# Mutations in an antibody Fv designed against a Streptomyces DUF2171 protein

The starting design is an antibody Fv whose heavy chain (HC) and light chain (LC) both rest against the target, a DUF2171 domain-containing protein from Streptomyces. All structures and binding effects described here are computed by a model, not measured.

Target sequence: MTHGEPTGPAAFAPERGSFAVDGRDGRVGRVMGHVGPSVQLRPPGGGTEWDCPLELLKVAQPADVLRARLSEVNWEGQLPR

Starting design: VH: EVKLLESGPGLVAPSESLSITCTISGFSLSNPIVSWIRQPPGKGLEWLGVIWERGNTDFNSLFKSRLSITRDNSKSQVFLEMDSLQTDDTAMYYCAKEDKNDNLQYWGQGTSVTVSS VL: EIVMTQSPKFMSTSIGDRVNITCKATQNVVGLITWYQQKPGQSPQALIFLGAKHFTGVPARFTGSGSGTDFTLTINNVKSEDLADYFCLQDDGPQKTFGSGTKLEIK

Co-folded model of the target and the binder:
């Protein structure tokens, strides 16, 4: 995470392993690394990782992570209501 | 049914290296996400590191310089290497696999490692 | 690194009691936490994920609550088989971190 940027949304630079929201479509992912001006995001439960420009990332809130992970719960014999 | 089994040396001399194998069986035929965890006698759980489905790794910063995690998918095995062991590295060592919901749900029974002269 | 501090370290209780075990994080845990039970001589077993959801087979008397930095595992109507160590786990950031642990004994 770098310093010297404004404290607003444009200063958001999530650490590897933390969650973020892709501001383009609301997808939630875990940061797996940085690729140039983008971060690579892993979807909850796995699958194809994708790149999101750093400036389009939003801070993930607990509700975002809960929502995204609940959509994946039903495989282990636990079905969401 | 997913099962994990750790296999290690039991006894290691101080300053030597530890090598533990986690063998995974059951429905998990993909590249499993596996963490290593240890538990010193009478103490809590310490997460050591993880190998992700793509083969990249992350480690506990306190141990990072001494750890390596690798995988052989043809044998369904994950390996922990740890260097420069001291007596306070004596612990039960576990491997654990994540479920599809990203939880550490499947644990091996553990293998005991004692570091002693 | 996010440090997870559990309270109490040790608790002695009676069958039928209600027990609260807390985890406090040094910073917000966005990914929510998981609770584990470790009975004597056994590997940890998962109880609660996403702060409050039950793994399959976990009795309803185990409940999870809290968010942000403060999380609680509640055991209602304690039974003899609840004798165990209990751990929380956070998975928000570069490292996973277990809580310091709580040993529950039954009088």
């Amino acid at each position: 995470m770098t310093h010297g940027e404004p404290t607003g949304p444009a200063a958001f630079a999530p650490e590897r392993g933390s969650f973020a929201v892709d501001g383009r479509d609301g997808r939630v992912g875990r940061v797996m690394g940085h690729v140039g001006p983008s971060v690579q995001l892993r979807p909850p439960g796995g699958g194809t990782e994708w790149d999101c420009p750093l400036e389009l990332l939003k801070v993930a809130q607990p509700a975002d992570v809960l929502r995204a992970r609940l959509s994946e719960v039903n495989w282990e014999g636990q079905l969401p209501r | 049914e997913v099962k994990l089994l750790e296999s290690g040396p039991g006894l290691v001399a101080p300053s030597e290296s530890l090598s533990i194998t986690c063998t995974i069986s059951g429905f998990s035929l993909s590249n499993p996400i596996v963490s290593w965890i240890r538990q010193p006698p009478g103490k809590g759980l310490e997460w050591l590191g993880v190998i992700w489905e793509r083969g990249n790794t992350d480690f506990n910063s306190l141990f990072k310089s001494r750890l390596s995690i690798t995988r052989d998918n043809s044998k369904s095995q994950v390996f922990l290497e740890m260097d420069s062991l001291q007596t306070d590295d004596t612990a039960m060592y576990y491997c654990a696999k994540e479920d599809k919901n990203d939880n550490l749900q499947y644990w091996g029974q553990g293998t005991s490692v004692t570091v002693s002269s | 690194e996010i440090v997870m501090t559990q309270s109490p370290k040790f608790m002695s209780t009676s069958i039928g009691d209600r027990v609260n075990i807390t985890c406090k994080a040094t910073q917000n845990v966005v990914g929510l936490i998981t609770w584990y039970q470790q009975k004597p001589g056994q590997s940890p077993q998962a109880l609660i994920f996403l702060g409050a959801k039950h793994f399959t087979g976990v009795p309803a008397r185990f409940t999870g609550s809290g968010s942000g930095t403060d999380f609680t595992l509640t055991i209602n109507n304690v039974k003899s088989e609840d004798l165990a160590d209990y751990f929380c786990l956070q998975d928000d950031g570069p490292q996973k971190t277990f809580g310091s642990g709580t040993k529950l004994e039954i009088k």

Numbering is sequential along each chain and follows no antibody scheme. Binder residues carry the prefix HC or LC, and residues without a prefix belong to the target.

On the target's strands, HC Trp52 lies against Arg30, Met32 and Arg42. HC Glu53 and HC Asp102 form salt bridges with Arg42, and LC Asp91 pairs with Arg30. On the helical part of the site, LC Val30, LC Leu32, LC Phe49 and LC Leu50 cover a largely nonpolar surface that includes Pro62, Val65, Leu66, Leu70 and Val73. Each variant is made from the running best and compared with it.

## HC Y106W

HC Y106W, in CDR-H3, is predicted to be deleterious. Neither the tyrosine nor the bulkier tryptophan holds a steady contact with the target, so the contacts do not explain the loss. The starting design remains the running best.

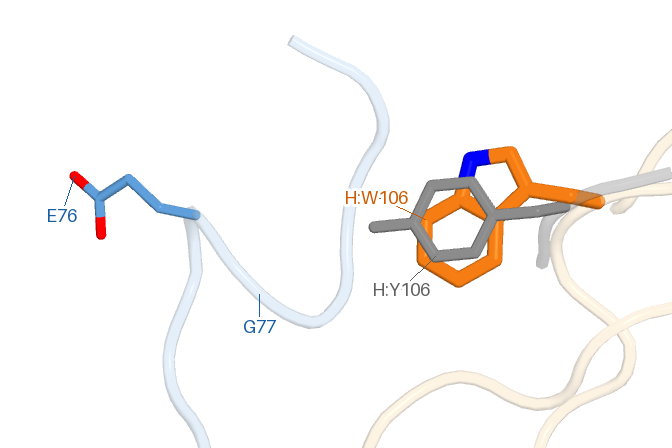
HC Y106W near Glu76 and Gly77, with the old side chain in gray, the new one in orange and target residues in blue. In every panel, a dashed line is a polar contact in that particular model; a bond that most other predictions lack is treated as absent in the text.

## HC I33V

The predicted effect of HC I33V, in CDR-H1, is positive. The side chain loses a methyl group and only grazes Arg42 in either form. Elsewhere, packing is lost between HC Glu53 and Arg42 and between LC Lys53 and Leu70, which offers no evident reason for the gain. This variant becomes the running best.

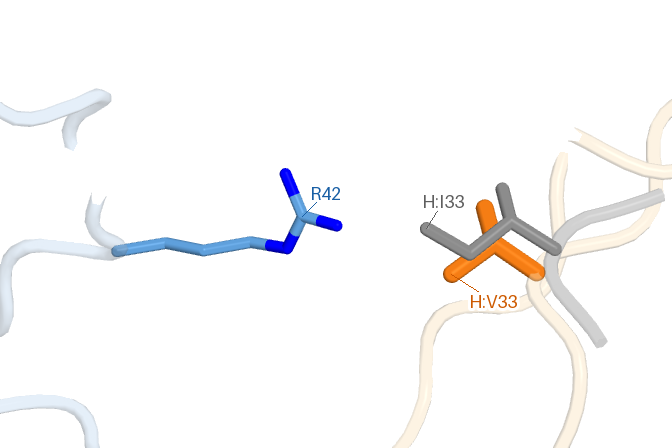
HC I33V beside Arg42.

## HC D58N and LC D92W

Together, HC D58N in CDR-H2 and LC D92W in CDR-L3 are predicted to be beneficial. LC Asp92 scarcely reaches Phe19, whereas the tryptophan packs against Phe19, Pro62 and Val65. HC Asn58 gives up the aspartate's packing and salt bridge with Arg16 for a hydrogen bond to that residue's backbone. HC Asn56 also engages Met32, while LC Gly93 loses its backbone bond to Gly17.

Covering a nonpolar patch with a large ring is a plausible source of the gain, although neither mutation is tested alone. Both are carried forward.

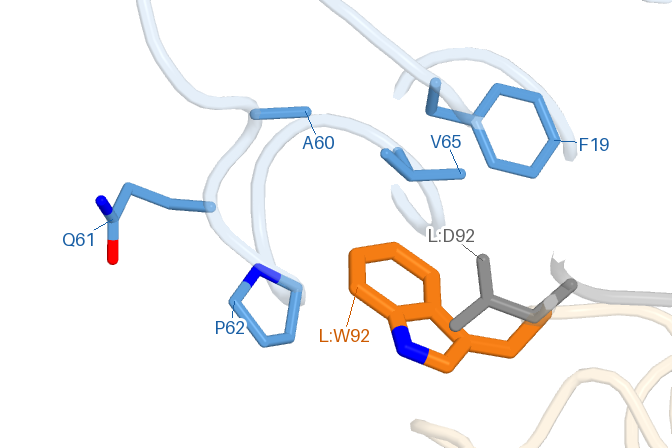
LC D92W with Phe19, Ala60, Gln61, Pro62 and Val65.

## HC F27Y/N56S and LC V30A

The variant combining HC F27Y/N56S with LC V30A has a positive predicted effect. HC residue 27, in CDR-H1, has no lasting target contact before or after. HC Ser56 preserves the asparagine's packing on Met32 and its hydrogen bond to the Met32 backbone. In CDR-L1, LC Ala30 keeps Pro62 and adds Leu66, while LC Asn28 reaches Pro62 and LC Trp92 reaches Gln61.

The smaller alanine may let the light chain settle closer, but the contributions cannot be separated. All three mutations enter the running best.

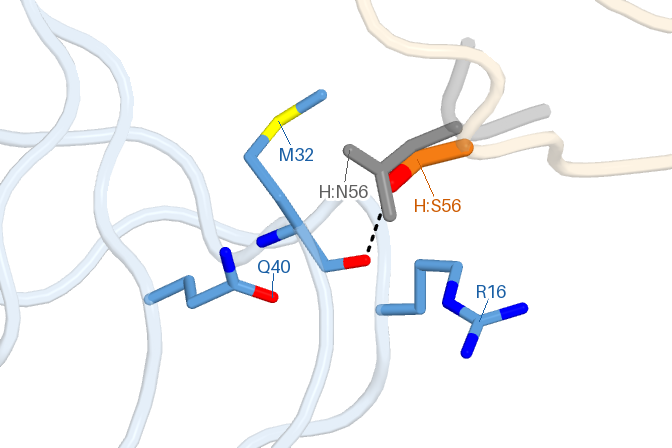
HC N56S with Arg16, Met32 and Gln40.

## HC W52Q and LC L32Y/L50Y

HC W52Q with LC L32Y/L50Y is predicted to be strongly deleterious and is not kept. The model cannot place this variant reliably, so its contacts are unknown. The mutations remove the ring that lies on Arg30, Met32 and Arg42 and also enlarge the leucines that meet the helical surface around Leu66. Lost packing, crowding or both could be responsible.

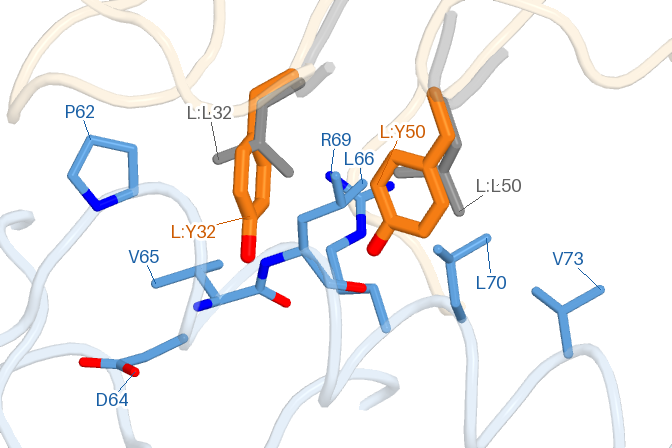
LC L32Y/L50Y laid onto the earlier design's pose, with target residues including Val65, Leu66, Arg69 and Leu70.

## HC T57K/N58D/N101D

HC T57K/N58D/N101D is predicted to be neutral. HC Lys57 retains the main-chain hydrogen bond to Arg16, and HC Asp58 returns to a salt bridge with that arginine. In CDR-H3, HC Asp101 keeps its main-chain bond to Arg69 and adds packing on Val73, but brings a negative charge close to Glu72. Small gains and losses may cancel, and the running best stands.

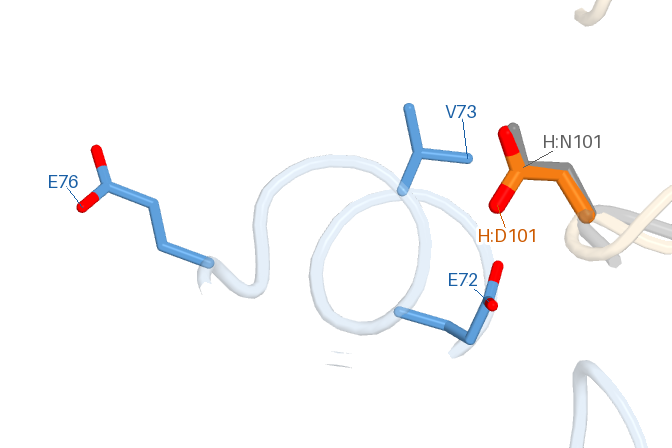
HC N101D with Glu72, Val73 and Glu76.

## HC W52I/D102R and LC W92D

For HC W52I/D102R with LC W92D, the predicted effect is strongly negative. No dependable model of the complex emerges. Both interface tryptophans are removed, and the aspartate paired with Arg42 becomes an arginine, which would be expected to repel it. Any of these changes could contribute, and none is retained.

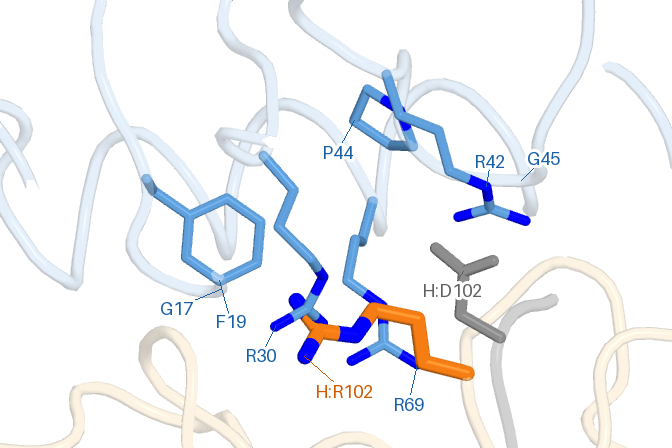
HC D102R superimposed on the earlier design's pose, with target residues including Arg30, Arg42, Gly45 and Arg69.

## HC T57E and LC L32E/L50Y

Combining HC T57E with LC L32E/L50Y leaves predicted binding about the same. HC Glu57 keeps the main-chain bond to Arg16. LC Glu32 stays on Val65 but exchanges Leu66 for a salt bridge with Arg69. In CDR-L2, LC Tyr50 leaves Leu66 and Leu70, packs against Arg69 and Val73, and hydrogen-bonds to Arg69 and Glu72.

Polar interactions appear to compensate for lost nonpolar packing, and LC Tyr50 is tolerated in at least this setting. The running best is unchanged.

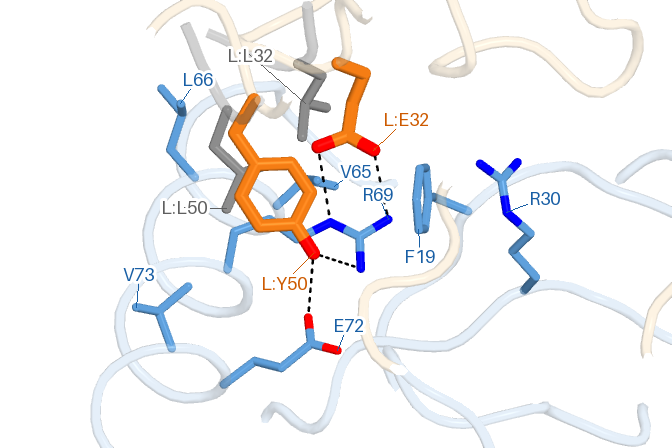
LC L32E/L50Y with target residues including Val65, Leu66, Arg69, Glu72 and Val73.

## HC N58V/N101F

The prediction for HC N58V/N101F is neutral. HC Val58 rests against Arg16 instead of bonding to its backbone. HC Phe101 loses the main-chain bond to Arg69 and lies along Glu72, Val73 and Glu76. Both sites trade hydrogen bonding for packing with no apparent net advantage, and the variant is set aside.

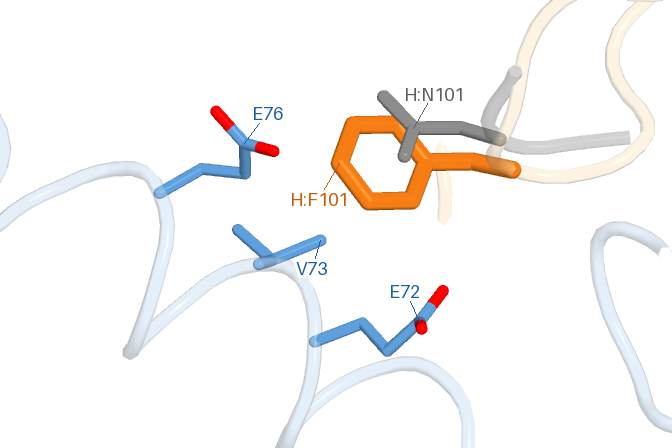
HC N101F beside Glu72, Val73 and Glu76.

## HC D102N and LC G31Q/L50S

A large negative effect is predicted for HC D102N with LC G31Q/L50S. HC Asn102 hydrogen-bonds to Arg42 but cannot form the salt bridge, and its backbone partner changes from Gly45 to Pro44. LC Ser50 only brushes Arg69, where the leucine covers Leu66, Arg69 and Leu70. LC Gln31 gains packing on Leu66, which the glycine hardly touches.

The missing charge and the uncovered helical surface are both plausible causes. The variant is dropped.

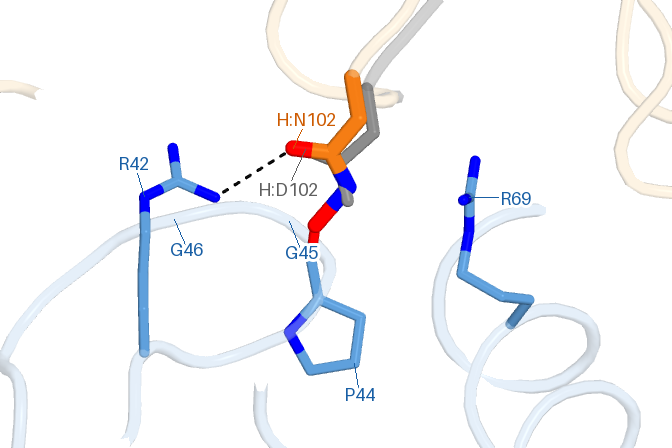
HC D102N with Arg42, Pro44, Gly45, Gly46 and Arg69.

## LC K53F/W92F

LC K53F/W92F is predicted to be neutral and is not carried forward. In CDR-L2, LC Phe53 stays on Leu70 and exchanges Val73 for Trp75. LC Phe92 loses Ala60 and Gln61 but still covers Phe19, Pro62 and Val65. A smaller aromatic ring may therefore suffice on this patch, unless the accompanying mutation masks a cost.

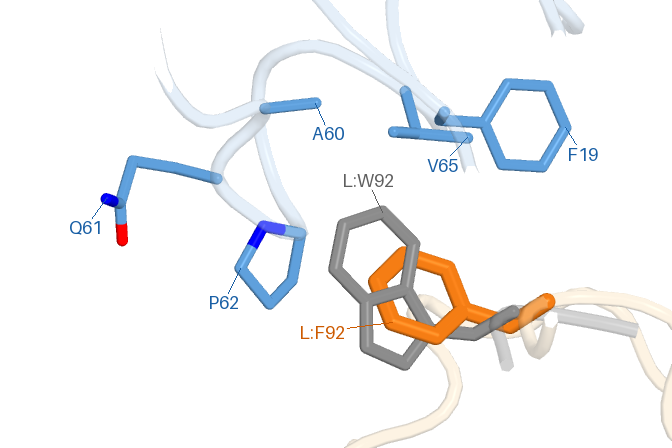
LC W92F with Phe19, Ala60, Gln61, Pro62 and Val65.

## HC T57R

HC T57R, in CDR-H2, has no appreciable predicted effect. The main-chain bond to Arg16 gives way to a marginal contact, while HC Val2 and HC Ser28 pick up Pro80 and Arg81 at the target's C terminus. The bond to Arg16 seems either dispensable or offset by these gains. The running best keeps its threonine.

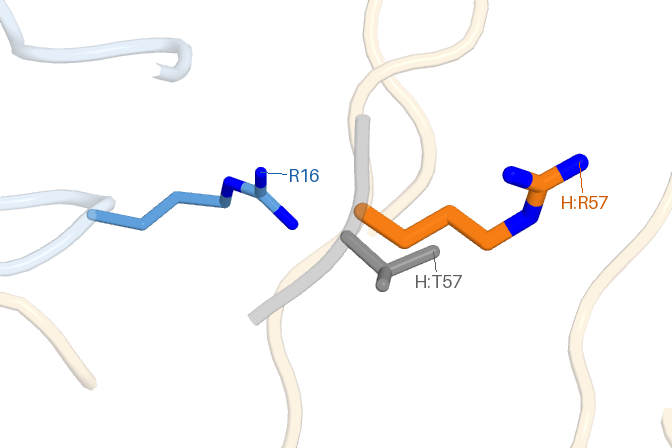
HC T57R beside Arg16.

## HC W52D

On its own, HC W52D in CDR-H2 is predicted to be strongly deleterious. The aspartate retains Met32 but loses Arg30 and Arg42. The Fv shifts on the target, and HC Ser56 loses its packing on Met32 and HC Asn58 its bond to Arg16.

An acid might seem well suited to neighboring arginines, yet it forms no salt bridge here. The site probably needs the broad, flat indole against which arginine and methionine side chains can lie. This also fits the large losses in the variants containing HC W52Q or HC W52I. The tryptophan stays.

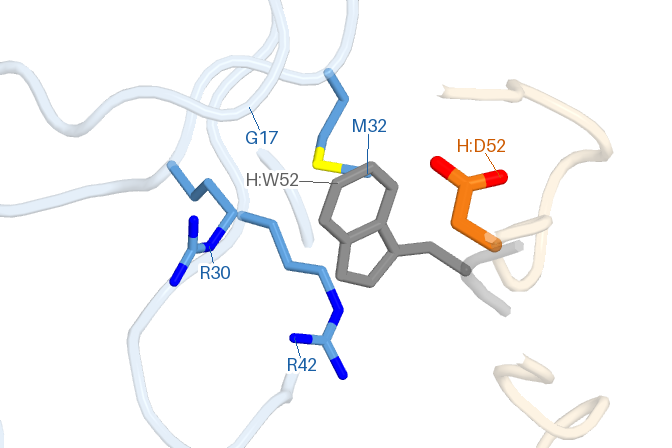
HC W52D with Gly17, Arg30, Met32 and Arg42.

## HC E98L

HC E98L, in CDR-H3, is predicted to be neutral. Glutamate and leucine both make only glancing contact with Arg42, so this charge seems to contribute little. The mutation is not adopted.

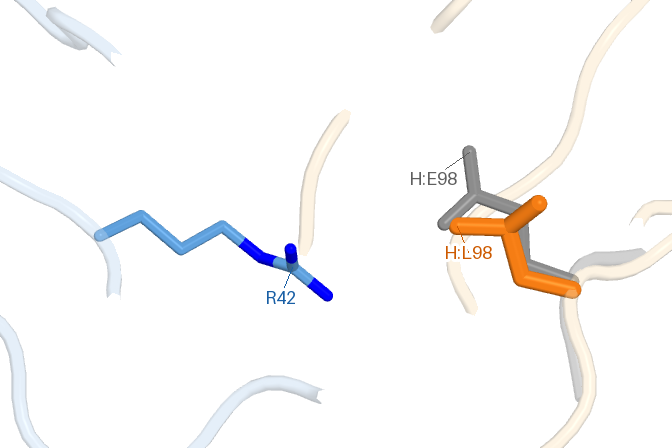
HC E98L near Arg42.

## HC D102Y

The predicted effect of HC D102Y, in CDR-H3, is negative. Tyrosine keeps a hydrogen bond to the Gly45 backbone and packs against Pro44, Gly45, Arg69 and Glu72, but the salt bridge with Arg42 disappears. HC Ser56 also disengages from Met32. Wider packing apparently does not replace the charge pair, and the running best is retained.

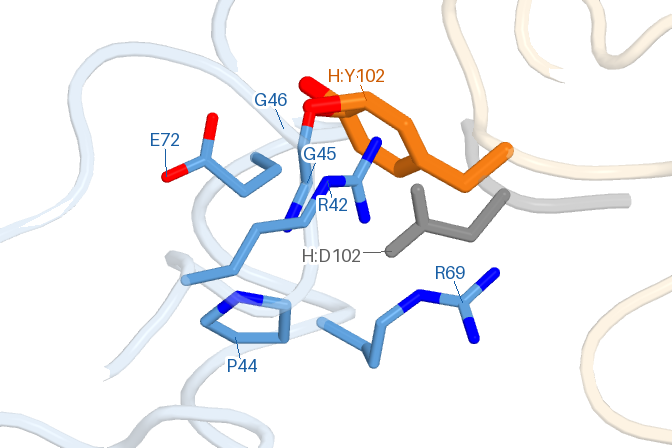
HC D102Y with Arg42, Pro44, Gly45, Gly46, Arg69 and Glu72.

## HC D102L

HC D102L is predicted to be deleterious. Leucine lies against Pro44, Gly45 and Arg69, but its side chain can neither pair with Arg42 nor hydrogen-bond to Gly45. HC Glu98 now forms a salt bridge with Arg42, which suggests that an acid supplied from another position is not an adequate substitute. The variant is discarded.

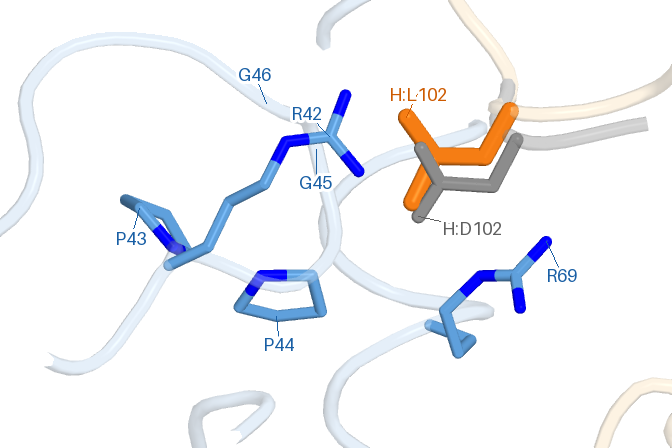
HC D102L with Arg42, Pro43, Pro44, Gly45, Gly46 and Arg69.

## HC T57D/N58Y

Little change is predicted for HC T57D/N58Y. HC Asp57 adds a salt bridge with Arg16 to the existing main-chain bond. HC Tyr58 gives up the bond to the Arg16 backbone, packs against Glu15 and Arg16, and hydrogen-bonds to Glu15. Meanwhile LC Asp91 loses its salt bridge with Arg30 and LC Pro94 leaves Glu15, which may offset the gains. Neither mutation is kept.

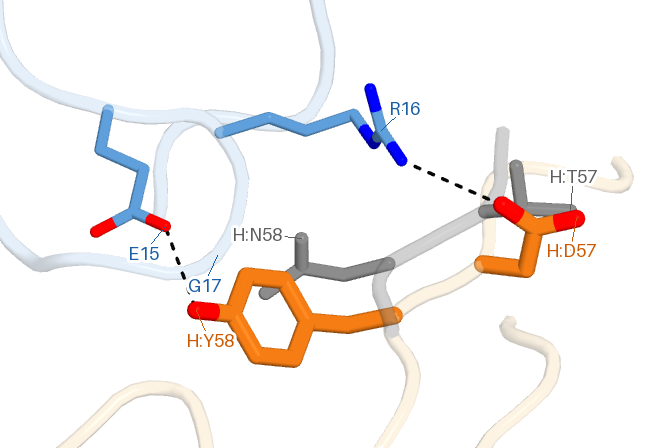
HC T57D/N58Y with Glu15, Arg16 and Gly17.

## HC D102F

HC D102F has a negative predicted effect and is not retained. Like leucine, phenylalanine contacts Pro44, Gly45 and Arg69 while forfeiting the Arg42 salt bridge and the Gly45 hydrogen bond. HC Ser56 again leaves Met32. Because tyrosine keeps a bond to Gly45 and also fares worse than aspartate, the lost charge is the likelier common cause.

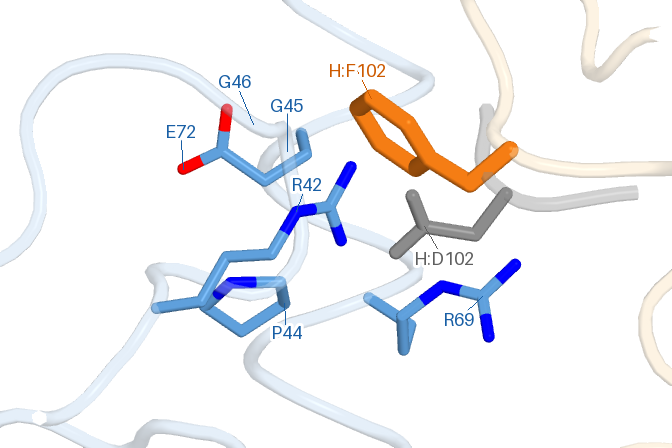
HC D102F with Arg42, Pro44, Gly45, Gly46, Arg69 and Glu72.

## The final design and what the target favors

The best design overall carries HC F27Y/I33V/N56S/D58N and LC V30A/D92W. It is predicted to bind far better than the starting design, and its interface is modelled with confidence.

Final design: VH: EVKLLESGPGLVAPSESLSITCTISGYSLSNPVVSWIRQPPGKGLEWLGVIWERGSTNFNSLFKSRLSITRDNSKSQVFLEMDSLQTDDTAMYYCAKEDKNDNLQYWGQGTSVTVSS VL: EIVMTQSPKFMSTSIGDRVNITCKATQNVAGLITWYQQKPGQSPQALIFLGAKHFTGVPARFTGSGSGTDFTLTINNVKSEDLADYFCLQDWGPQKTFGSGTKLEIK

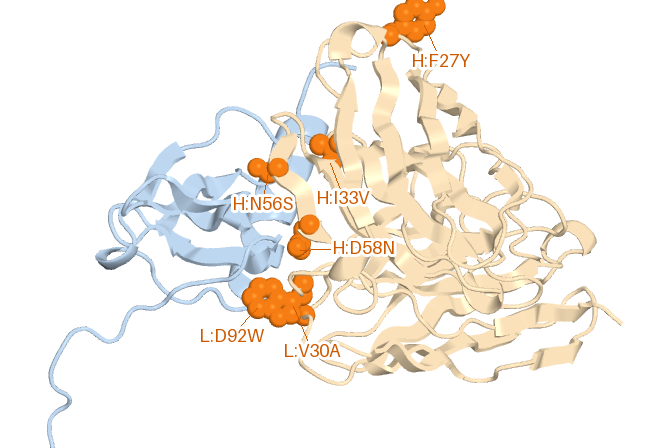
The whole final complex, with the target in pale blue, the binder in pale orange and side chains that differ from the start as orange spheres.

The predictions most clearly favor tryptophan at HC 52, lying across Arg30, Met32 and Arg42, and aspartate at HC 102, pairing with Arg42 beside the Gly45 loop. Single mutations support both preferences. On the light chain, they favor an aromatic residue at LC 92 over Phe19, Pro62 and Val65, and a side chain as large as leucine or tyrosine at LC 50 against the helical surface. These light-chain preferences are less certain because they rest on combined mutations, as does the case for small residues at LC 30 and HC 56. Valine is preferred to isoleucine at HC 33, for reasons the contacts do not reveal.

HC positions 57, 58, 98 and 101 accept quite different side chains, and extra contacts there bring no predicted gain in the variants tried. The changes to avoid are replacing HC Trp52 with a smaller, nonaromatic residue and trading the charge of HC Asp102 for packing. Serine at LC 50 and aspartate at LC 92 also appear unfavorable, although neither is tested in isolation.